# Sequence variants of a designed minibinder against a sulfotransferase from *Carya illinoinensis*

## The two chains and the site

Target, sulfotransferase (possibly one domain of it): MSTLDPPFSDHLQEDELTPDQYGDFISSLPTAGFLSQYCGVWFPTRVMQGVLSLKKHFQAHETDILMMTPPKVGTTWLKAILFAIVNRKHHLDLQKHQLLTNNPHILVPYLDLHLYNKKEVPDLTSFPSPRLFSAHLP

Starting binder, an 82-residue minibinder: DILEDLEEAFRDFAEEFGLGLEPTPPDLDSPAILRRALDLFGDGNAIVVIVRPPDPDDDKDLLIYLFGSSDGETRVFSFRLR

Predicted complex (target, then binder):
């Protein structure tokens, strides 16, 4: 019998976990189809690893720009638009080259699906300001 | 002011590509969206929320909300981009 918490929390307490330990906690969440419920909000289950890690470890800079979109809504085009808009005052020929040669998901990476969706906390120190990120809308 | 720079940039983008940009009333039906953004970024950051209209027949349009603080005031710009 655990004496740490009430019986309803004898699995795992989220605050004590590191990213490599999230699997059982995520499996314990209520689900409906491809969604998991966390803190009263429904997220795609495949981003839950990243949602948990970024909530605890992400430290925003004042110049950061966050794009939020619902899942599975043409986000590739939207990321290209955001990148072009934010960088419109920089070398226009270079900007167009970057858009033609890079996947927009690289230029405006997901915090939840990609950067933090790992068993380790990512190192973001190489990102130039302003940092452009995206995340899924609940 | 990064929020005004973003609005100007969206306007310039729309003009360059022949798209319509129409201001809309700020009508956020999703206070959870704002809370999630504020939980991650705080009051001082620029937050761009880009959504499609709920009607799939309007999938060419984008509803865009820009949130941010400017000179100590929280501002919201909202517009439709076509």
């Amino acid at each position: 019998m655990s004496t740490l918490d009430p019986p309803f929390s004898d699995h795992l307490q989220e605050d004590e976990l590191t990213p490599d330990q999230y699997g059982d906690f995520i499996s314990s969440l209520p689900t409906a189809g491809f969604l998991s419920q966390y803190c009263g909000v429904w997220f795609p289950t495949r981003v839950m690893q990243g949602v948990l890690s970024l909530k605890k470890h992400f430290q925003a800079h004042e110049t950061d720009i966050l794009m939020m979109t619902p899942p599975k809504v043409g986000t590739t085009w939207l990321k290209a638009i955001l990148f072009a808009i934010v960088n419109r005052k920089h070398h226009l020929d270079l900007q167009k080259h970057q858009l033609l040669t890079n996947n927009p998901h690289i230029l405006v990476p997901y915090l939840d699906l990609h950067l933090y969706n790992k068993k380790e906390v990512p190192d973001l120190t190489s990102f130039p300001s302003p940092r452009l990120f995206s995340a899924h809308l609940p | 002011d990064i929020l005004e720079d973003l609005e100007e940039a969206f306007r310039d983008f729309a003009e360059e590509f022949g798209l319509g940009l129409e201001p809309t009333p700020p009508d956020l039906d999703s206070p959870a969206i704002l809370r999630r953004a504020l939980d991650l970024f705080g009051d001082g950051n620029a937050i761009v929320v880009i959504v499609r209209p709920p009607d799939p027949d309007d999938d060419k349009d984008l509803l865009i909300y820009l949130f941010g603080s400017s000179d100590g005031e929280t501002r919201v710009f909202s517009f439709r981009l076509r």

No laboratory measurement underlies this note: structures and binding effects alike are computational predictions.

The site on the target is largely greasy. Its helices offer V51, L54, W77, L78, I81, L82, I85 and V86, and its strands offer F43 and the run from I65 to M68. Charge gathers at the rim, with D64 on one loop and R88 and K89 on another. The starting binder covers this surface with helix 1, helix 2 and strands 2 and 3. Each variant below is compared with the baseline, the best design so far.

## The loop before strand 2, the helices and strand 2

The first variant carries A46V. In the loop before strand 2, A46 makes only slight contact with the target's D64, I65 and L66. It is binding to the target that is assessed for the A46V variant; the variant is predicted to bind about as strongly as the baseline, which stays unchanged. V46 lightly meets A60 and D64, while F41 gains contact with L54. The small side chain probably adds too little surface to matter.

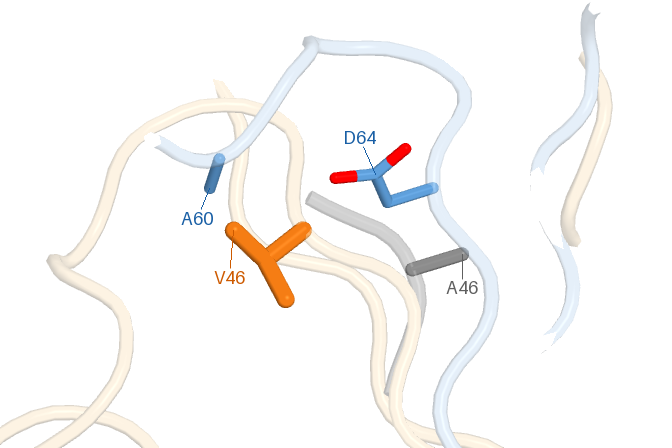
Close-up of A46V with the target's A60 and D64; the old side chain is gray, the new one orange and the target's residues blue. Each close-up shows one of several predicted models, with close polar atoms joined by dashes; the discussion ignores those that don't recur across predictions.

The next variant combines D5Q, L6K, A9K and I33T. On helix 1, D5 brushes the target's R88, L6 grazes I65, I85 and V86, and A9 rests on I85 and R88; on helix 2, I33 covers L137. Given D5Q, L6K, A9K and I33T, the model would expect binding that is greatly diminished, so the baseline stays. The new contacts cannot be read reliably. Lysines beside greasy residues and the positive R88 are a plausible cause, but the mutations are not separated.

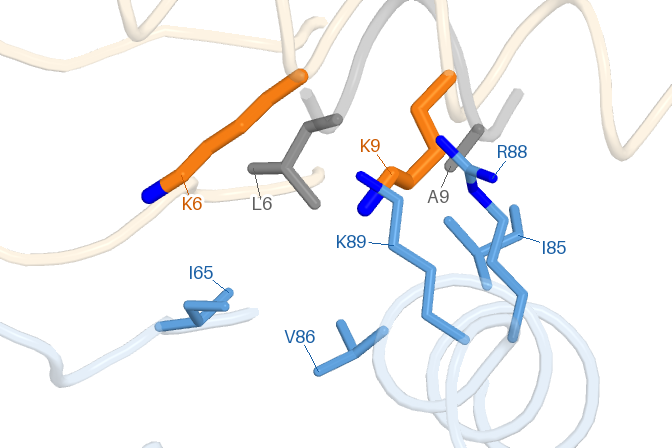
Close-up of L6K and A9K with the target's I65, I85, V86, R88 and K89.

V49F changes strand 2, where V49 lies against the target's L137. Mutant V49F; the target binding is predicted to be roughly preserved, and the baseline stays. F49 settles on M67 and L82, and the binder shifts: backbone hydrogen bonds to the target strand now run through I47 and F49 instead of V48. Helix 2's I33 loses L137, but I50 gains it. Greasy contact seems to be exchanged rather than added.

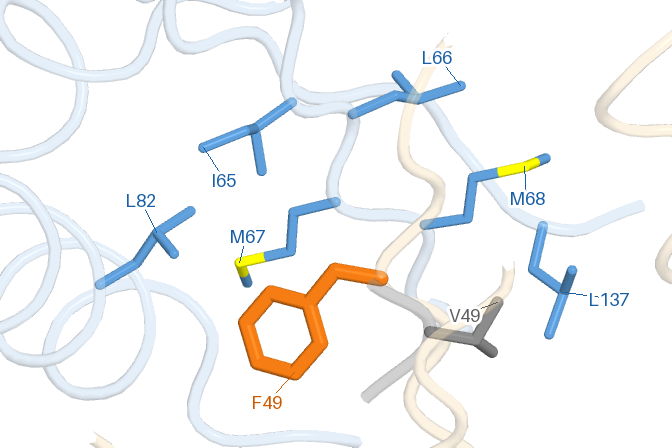
Close-up of V49F with the target's I65, L66, M67, M68, L82 and L137.

Another variant joins L6V, R36I, A46W and I50L. L6 and A46 touch the target only lightly; R36, on helix 2, lies against the target's F43 and P138; and I50, on strand 2, covers M67 and L78 while its backbone bonds to M68. It is binding to the target that is assessed for this variant; it is predicted to bind less strongly than the baseline, which stays. The modelled interface is too uncertain to show why, or which mutation is responsible.

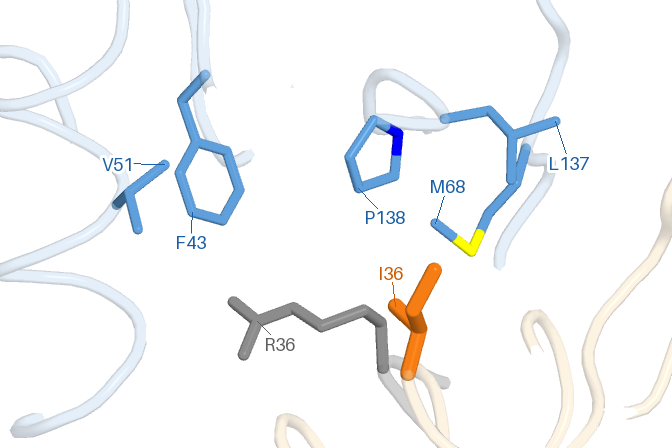
Close-up of R36I with the target's F43, V51, M68, L137 and P138.

L6N, E8D, I47V and R52K come together next. All four old residues make only slight contact: L6 with the target's I65, I85 and V86, E8 with R88, I47 with L66, and R52 with V73 and G74. Given these mutations, the model would expect binding that is much diminished; the baseline stays. No new contact can be trusted. Polar N6 facing greasy residues is one possible cause, though nothing here isolates it.

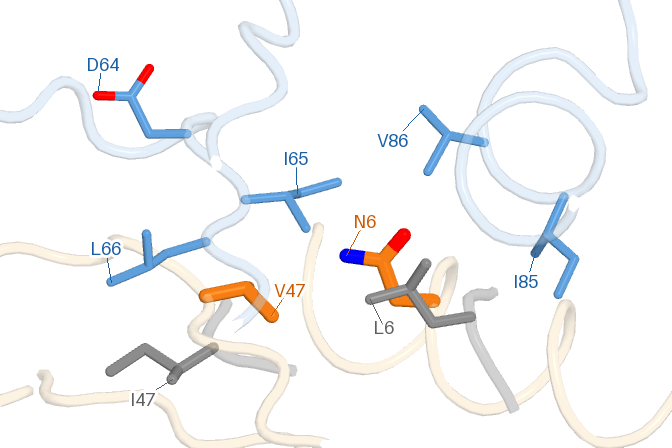
Close-up of I47V and L6N with the target's D64, I65, L66, I85 and V86.

The following variant holds F10P, D12E, F41Q and V51D. On helix 1, F10 covers the target's I85 and D12 forms a salt bridge with R88. Helix 2's F41 fills a pocket of F58, A60, D64, L66 and L111, and strand 2's V51 meets P70. Mutant F10P, D12E, F41Q, V51D; the target binding is predicted to be greatly diminished, and the baseline stays. The new contacts are unreliable. Replacing greasy side chains with polar or charged ones likely hurts, but the shares are unknown.

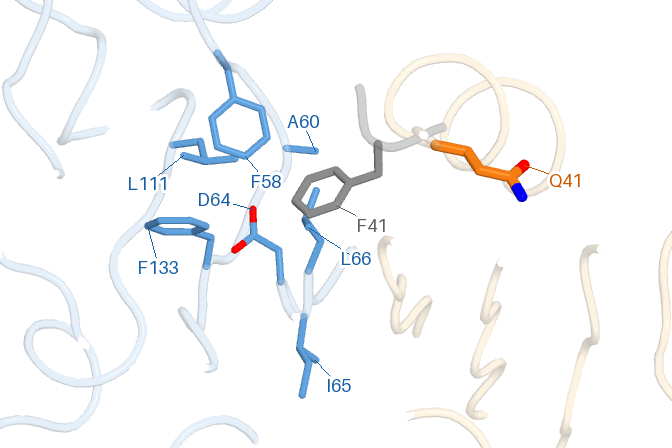
Close-up of F41Q with the target's F58, A60, D64, I65, L66, L111 and F133.

L6F, D12A, F13L and I47F follow. L6 and I47 have only light contacts, D12 pairs with the target's R88, and F13, on helix 1, covers I81 and I85. It is binding to the target that is assessed for this variant; it is predicted to bind less strongly than the baseline, which stays. F6 gains firm contact with L82 and I85, but A12 touches nothing steadily, L13 moves to W77, and V51 leaves P70. Those losses may outweigh the gain; no single mutation can be blamed.

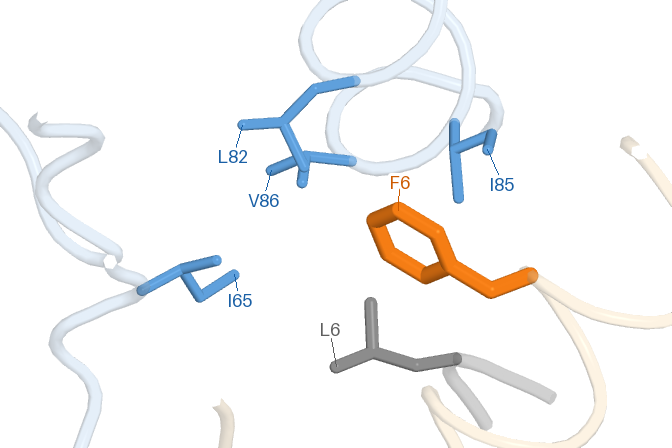
Close-up of L6F with the target's I65, L82, I85 and V86.

## Strand 3, helix 2 and the end of strand 2

L62F changes strand 3, where L62 sits on the target's L78. Given L62F, the model would expect binding that is improved, and this variant becomes the baseline. F62 keeps L78 as the binder shifts. A46 now meets D64, and I47 forms backbone hydrogen bonds with D64 and L66. In exchange, I2 leaves I65, D12 loses its salt bridge with R88, and V48 loses its backbone bond to L66. The larger aromatic ring probably covers more of the greasy surface.

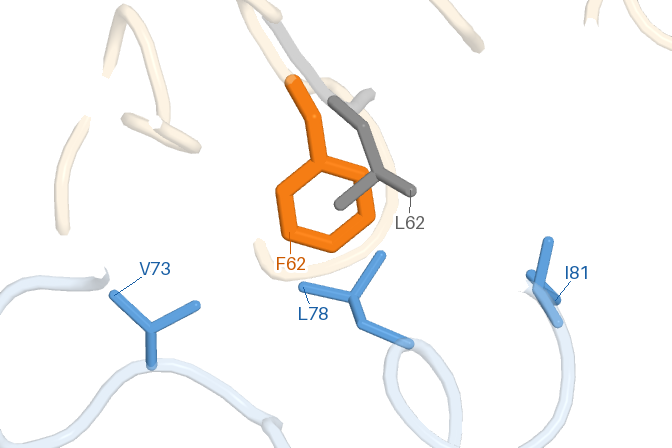
Close-up of L62F with the target's V73, L78 and I81.

R36A returns to helix 2, where R36 now lies against the target's P138. Mutant R36A; the target binding is predicted to be diminished, and the baseline stays. A36 has no steady contact. Contacts between A46 and D64, V48 and M68, and I50 and L137 also disappear. Alanine is probably too short to replace the arginine's long side chain here.

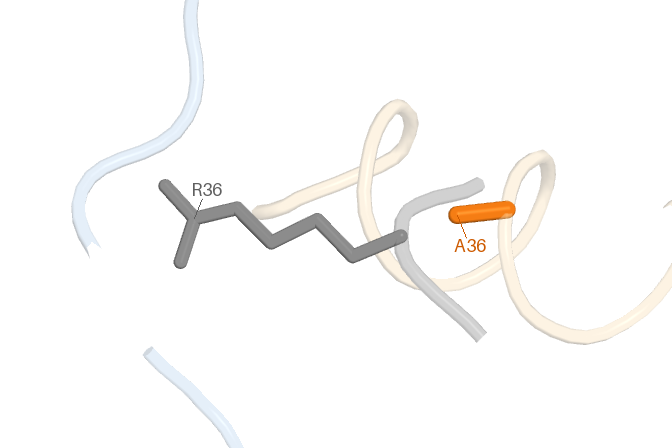
Close-up of R36A, with the old binder laid onto the new pose; no target residue lies close enough to be drawn.

V51L and P53L are tried together. V51's backbone bonds to the target's M68 and its side chain covers T69 and L78; P53, in the loop after strand 2, rests on V73. It is binding to the target that is assessed for the V51L, P53L variant; the variant is predicted to bind less strongly than the baseline, which stays. L51 keeps the backbone bond and L78, trading T69 for M67, and L53 keeps V73. L40 gains F43, while A46 loses D64 and V48 loses M68. These mixed changes do not clearly explain the result.

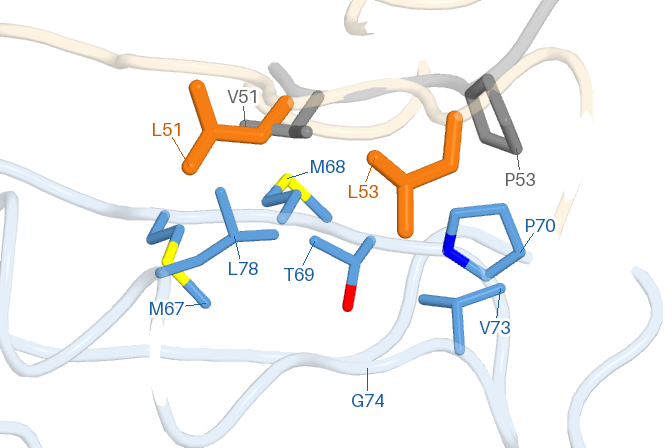
Close-up of V51L and P53L with the target's M67, M68, T69, P70, V73, G74 and L78.

## Helix 1 and the loop at residue 46

F13E replaces the aromatic residue that covers the target's I81 and I85. Given F13E, the model would expect binding that is nearly unaltered; the baseline stays. E13 still touches I81 and forms a salt bridge with R88, while F17 gains I81. The charge pair may compensate for lost greasy contact.

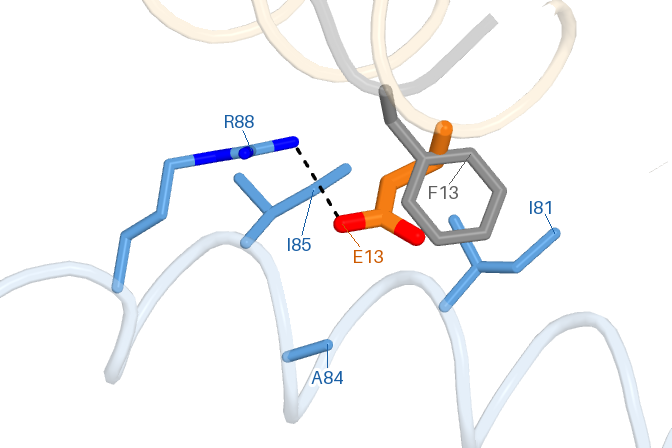
Close-up of F13E with the target's I81, A84, I85 and R88.

A46Y and I64V are combined next. A46 touches the target's D64 and L66, whereas I64, on strand 3, has no steady contact. Mutant A46Y, I64V; the target binding is predicted to be enhanced, and both mutations enter the baseline. Y46 keeps D64 and L66 and adds A60. V64 still touches nothing, I50 gains M68, and V51 loses T69. The larger aromatic side chain is the likelier contributor, though the pair was not separated.

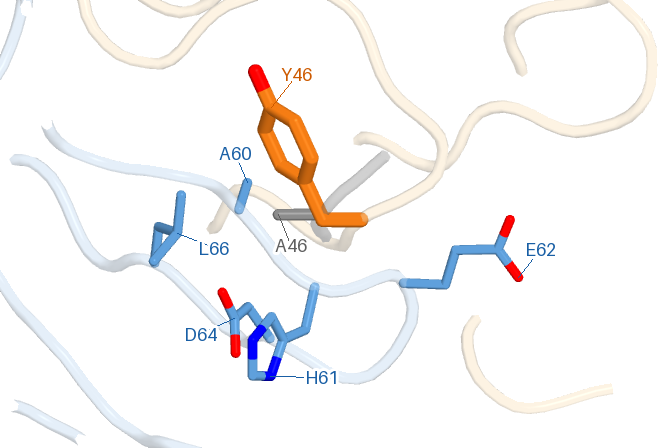
Close-up of A46Y with the target's A60, H61, E62, D64 and L66.

F13D and D39E affect both helices. F13 covers the target's I81 and I85, while D39's backbone hydrogen-bonds to K55. It is binding to the target that is assessed for the F13D, D39E variant; the variant is predicted to bind far less strongly than the baseline, which stays. Its contacts cannot be read with confidence. Aspartate is shorter than glutamate and charged where F13 was greasy, which may hurt, but D39E could also contribute.

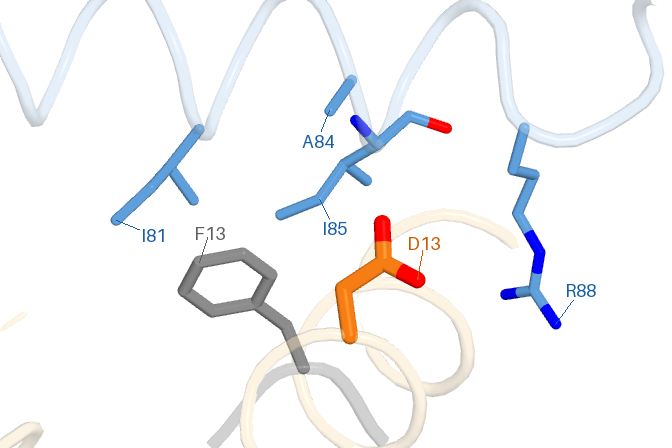
Close-up of F13D with the target's I81, A84, I85 and R88.

## The charged rim, helix 2 and the loop at residue 45

I2L, A9G, L40M and I50V arrive together. I2 has no steady contact; A9 meets the target's I85 and R88, L40 meets L54, and I50 meets M68 and L137. Given these mutations, the model would expect binding that is improved, and all of them enter the baseline. L2 reaches T63, and M40 holds L54 and adds M68, while G9 and V50 keep only light contact. D5 now forms salt bridges with R88 and K89, and E8 with R88. These opposite-charge pairs probably help, but the mutations cannot be ranked.

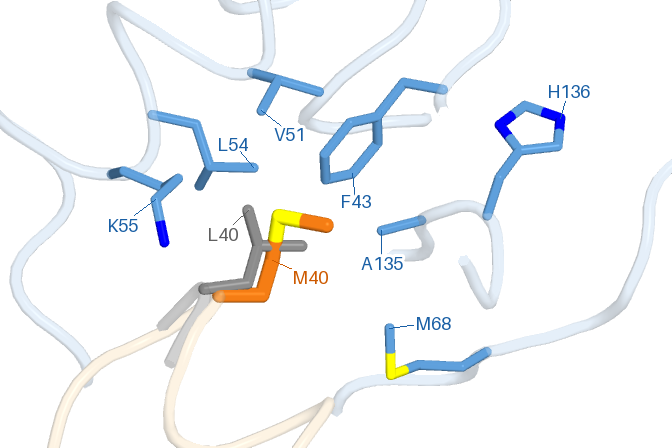
Close-up of L40M with the target's F43, V51, L54, K55, M68, A135 and H136.

N45P and T74V follow. N45, in the loop before strand 2, lightly touches the target's E62; T74, on strand 4, has no steady contact. Mutant N45P, T74V; the target binding is predicted to be greatly diminished, and the baseline stays. P45 sits more firmly on E62 and V74 still touches nothing, but E8 loses its salt bridge with R88 and D39 its backbone bond to K55. Proline's rigidity may disturb the loop, although T74V is not excluded.

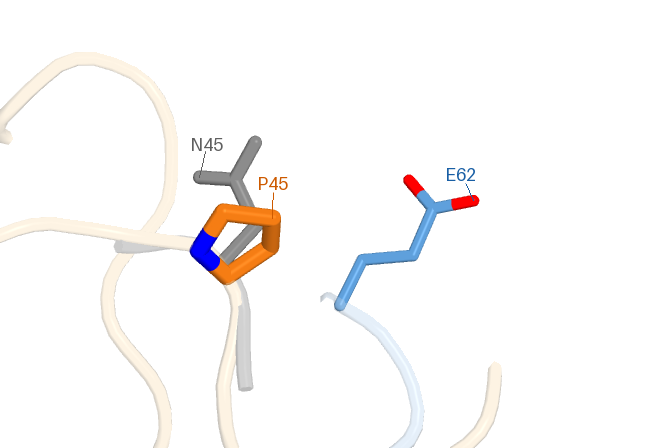
Close-up of N45P with the target's E62.

E4D and F13E are paired next. E4 has no steady contact, and F13 covers the target's I81 and I85. It is binding to the target that is assessed for the E4D, F13E variant; the variant is predicted to bind far less strongly than the baseline, which stays. D4 remains without contact. E13 stays on I81 and I85 but forms no salt bridge. F10 gains I81 and M40 gains F43 and the target's V51, yet D5 loses its backbone bond to R88 and its salt bridge with K89, and E8 its salt bridge with R88. The lost charge pairs offer a likely reason.

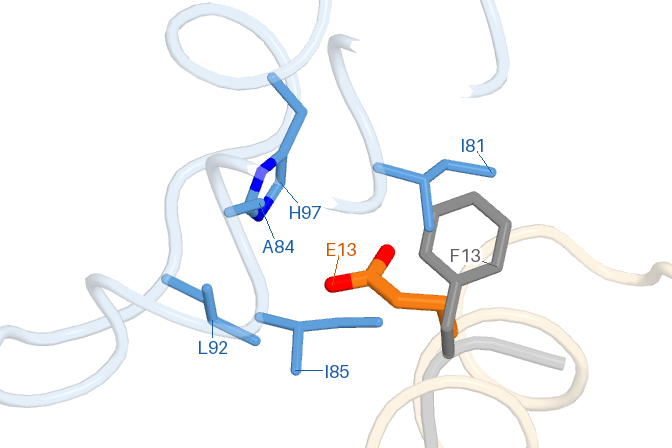
Close-up of F13E with the target's I81, A84, I85, L92 and H97.

## The acid at residue 5, strand 2 and helix 2

D5E lengthens an acid whose backbone bonds to the target's R88 and whose side chain forms salt bridges with R88 and K89. Given D5E, the model would expect binding that is about unaltered; the baseline stays. E5 keeps the backbone bond and the K89 salt bridge but loses the one with R88, while M40 gains the target's V51. Retaining the negative charge probably limits the effect.

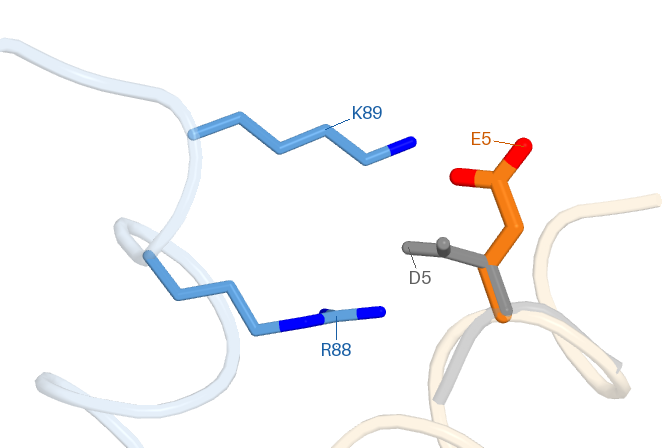
Close-up of D5E with the target's R88 and K89.

F13I and V49I exchange greasy residues for greasy residues. F13 covers the target's I81 and I85; V49 lies on M67, and its backbone bonds to L66 and M68. Mutant F13I, V49I; the target binding is predicted to be roughly preserved, and the baseline stays. I13 keeps both its partners. I49 keeps its own and adds I65 and L82, while V51 gains T69 and R52 loses P70. The preserved greasy character fits this small effect.

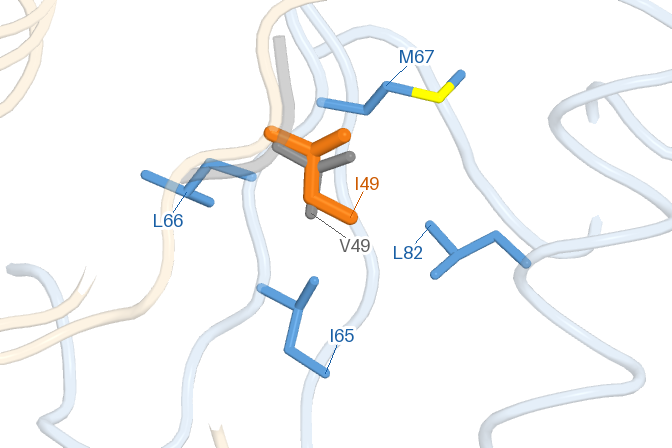
Close-up of V49I with the target's I65, L66, M67 and L82.

D5E and R36A are combined. D5 has the backbone bond and salt bridges already described, and R36 now lies on the target's L137. It is binding to the target that is assessed for the D5E, R36A variant; the variant is predicted to bind about as strongly as the baseline, which stays. E5 keeps only its backbone bond to R88, and A36 merely grazes L137 and P138, while L2 gains I65. That new greasy contact may offset some of the loss.

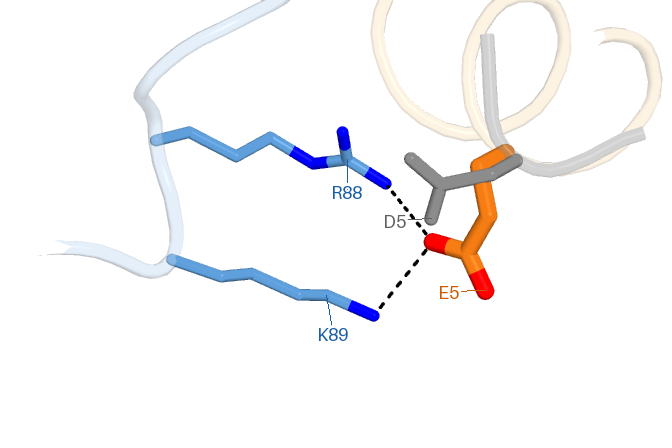
Close-up of D5E with the target's R88 and K89.

## The final complex

The best design carries I2L, A9G, L40M, A46Y, I50V, L62F and I64V. It is predicted to bind far more strongly than the starting binder, with a confidently modelled interface.

Final binder: DLLEDLEEGFRDFAEEFGLGLEPTPPDLDSPAILRRALDMFGDGNYIVVVVRPPDPDDDKDFLVYLFGSSDGETRVFSFRLR

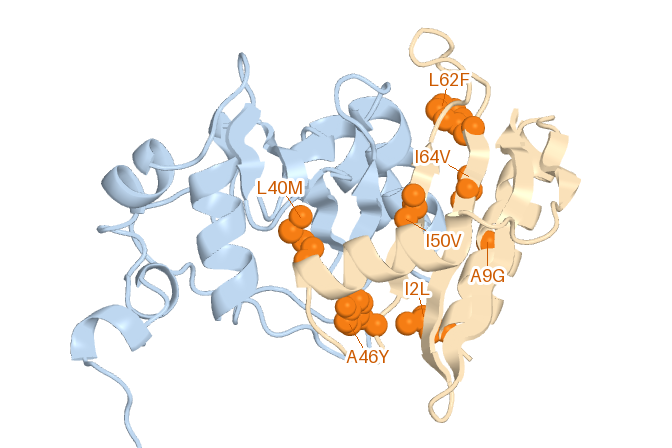
The whole final complex, with the target pale blue, the binder pale orange and the side chains that differ from the start shown as orange spheres.

## What this target wants from a binder

The predictions favor a broad greasy face with acids at its rim. On strand 3, position 62 favors phenylalanine over leucine against the target's W77 and L78, the clearest single-mutation gain. Position 46 appears to favor tyrosine beside A60, D64 and L66; valine adds little, and tryptophan was tried only in a weaker combination.

On helix 1, F10 and F13 cover I81 and I85. Isoleucine at 13 is tolerated alongside V49I, but acids there are risky: glutamate is neutral in one baseline and part of a much weaker variant in another. D5 and E8 suit R88 and K89. Glutamate also serves at 5, while lysines on this helix are best avoided, with the caution that they were tested only in combination.

On helix 2, F41 fills a greasy pocket and M40 covers L54 and M68. R36 is less settled, since alanine weakens one baseline but is tolerated with D5E in a later one. On strand 2, position 49 accepts valine, phenylalanine or isoleucine, and backbone pairing with L66 and M68 deserves protection. Valine at 51 is the safer choice, as leucine and aspartate appear only in weaker combinations. Proline at 45 is also best avoided, though its effect was never isolated.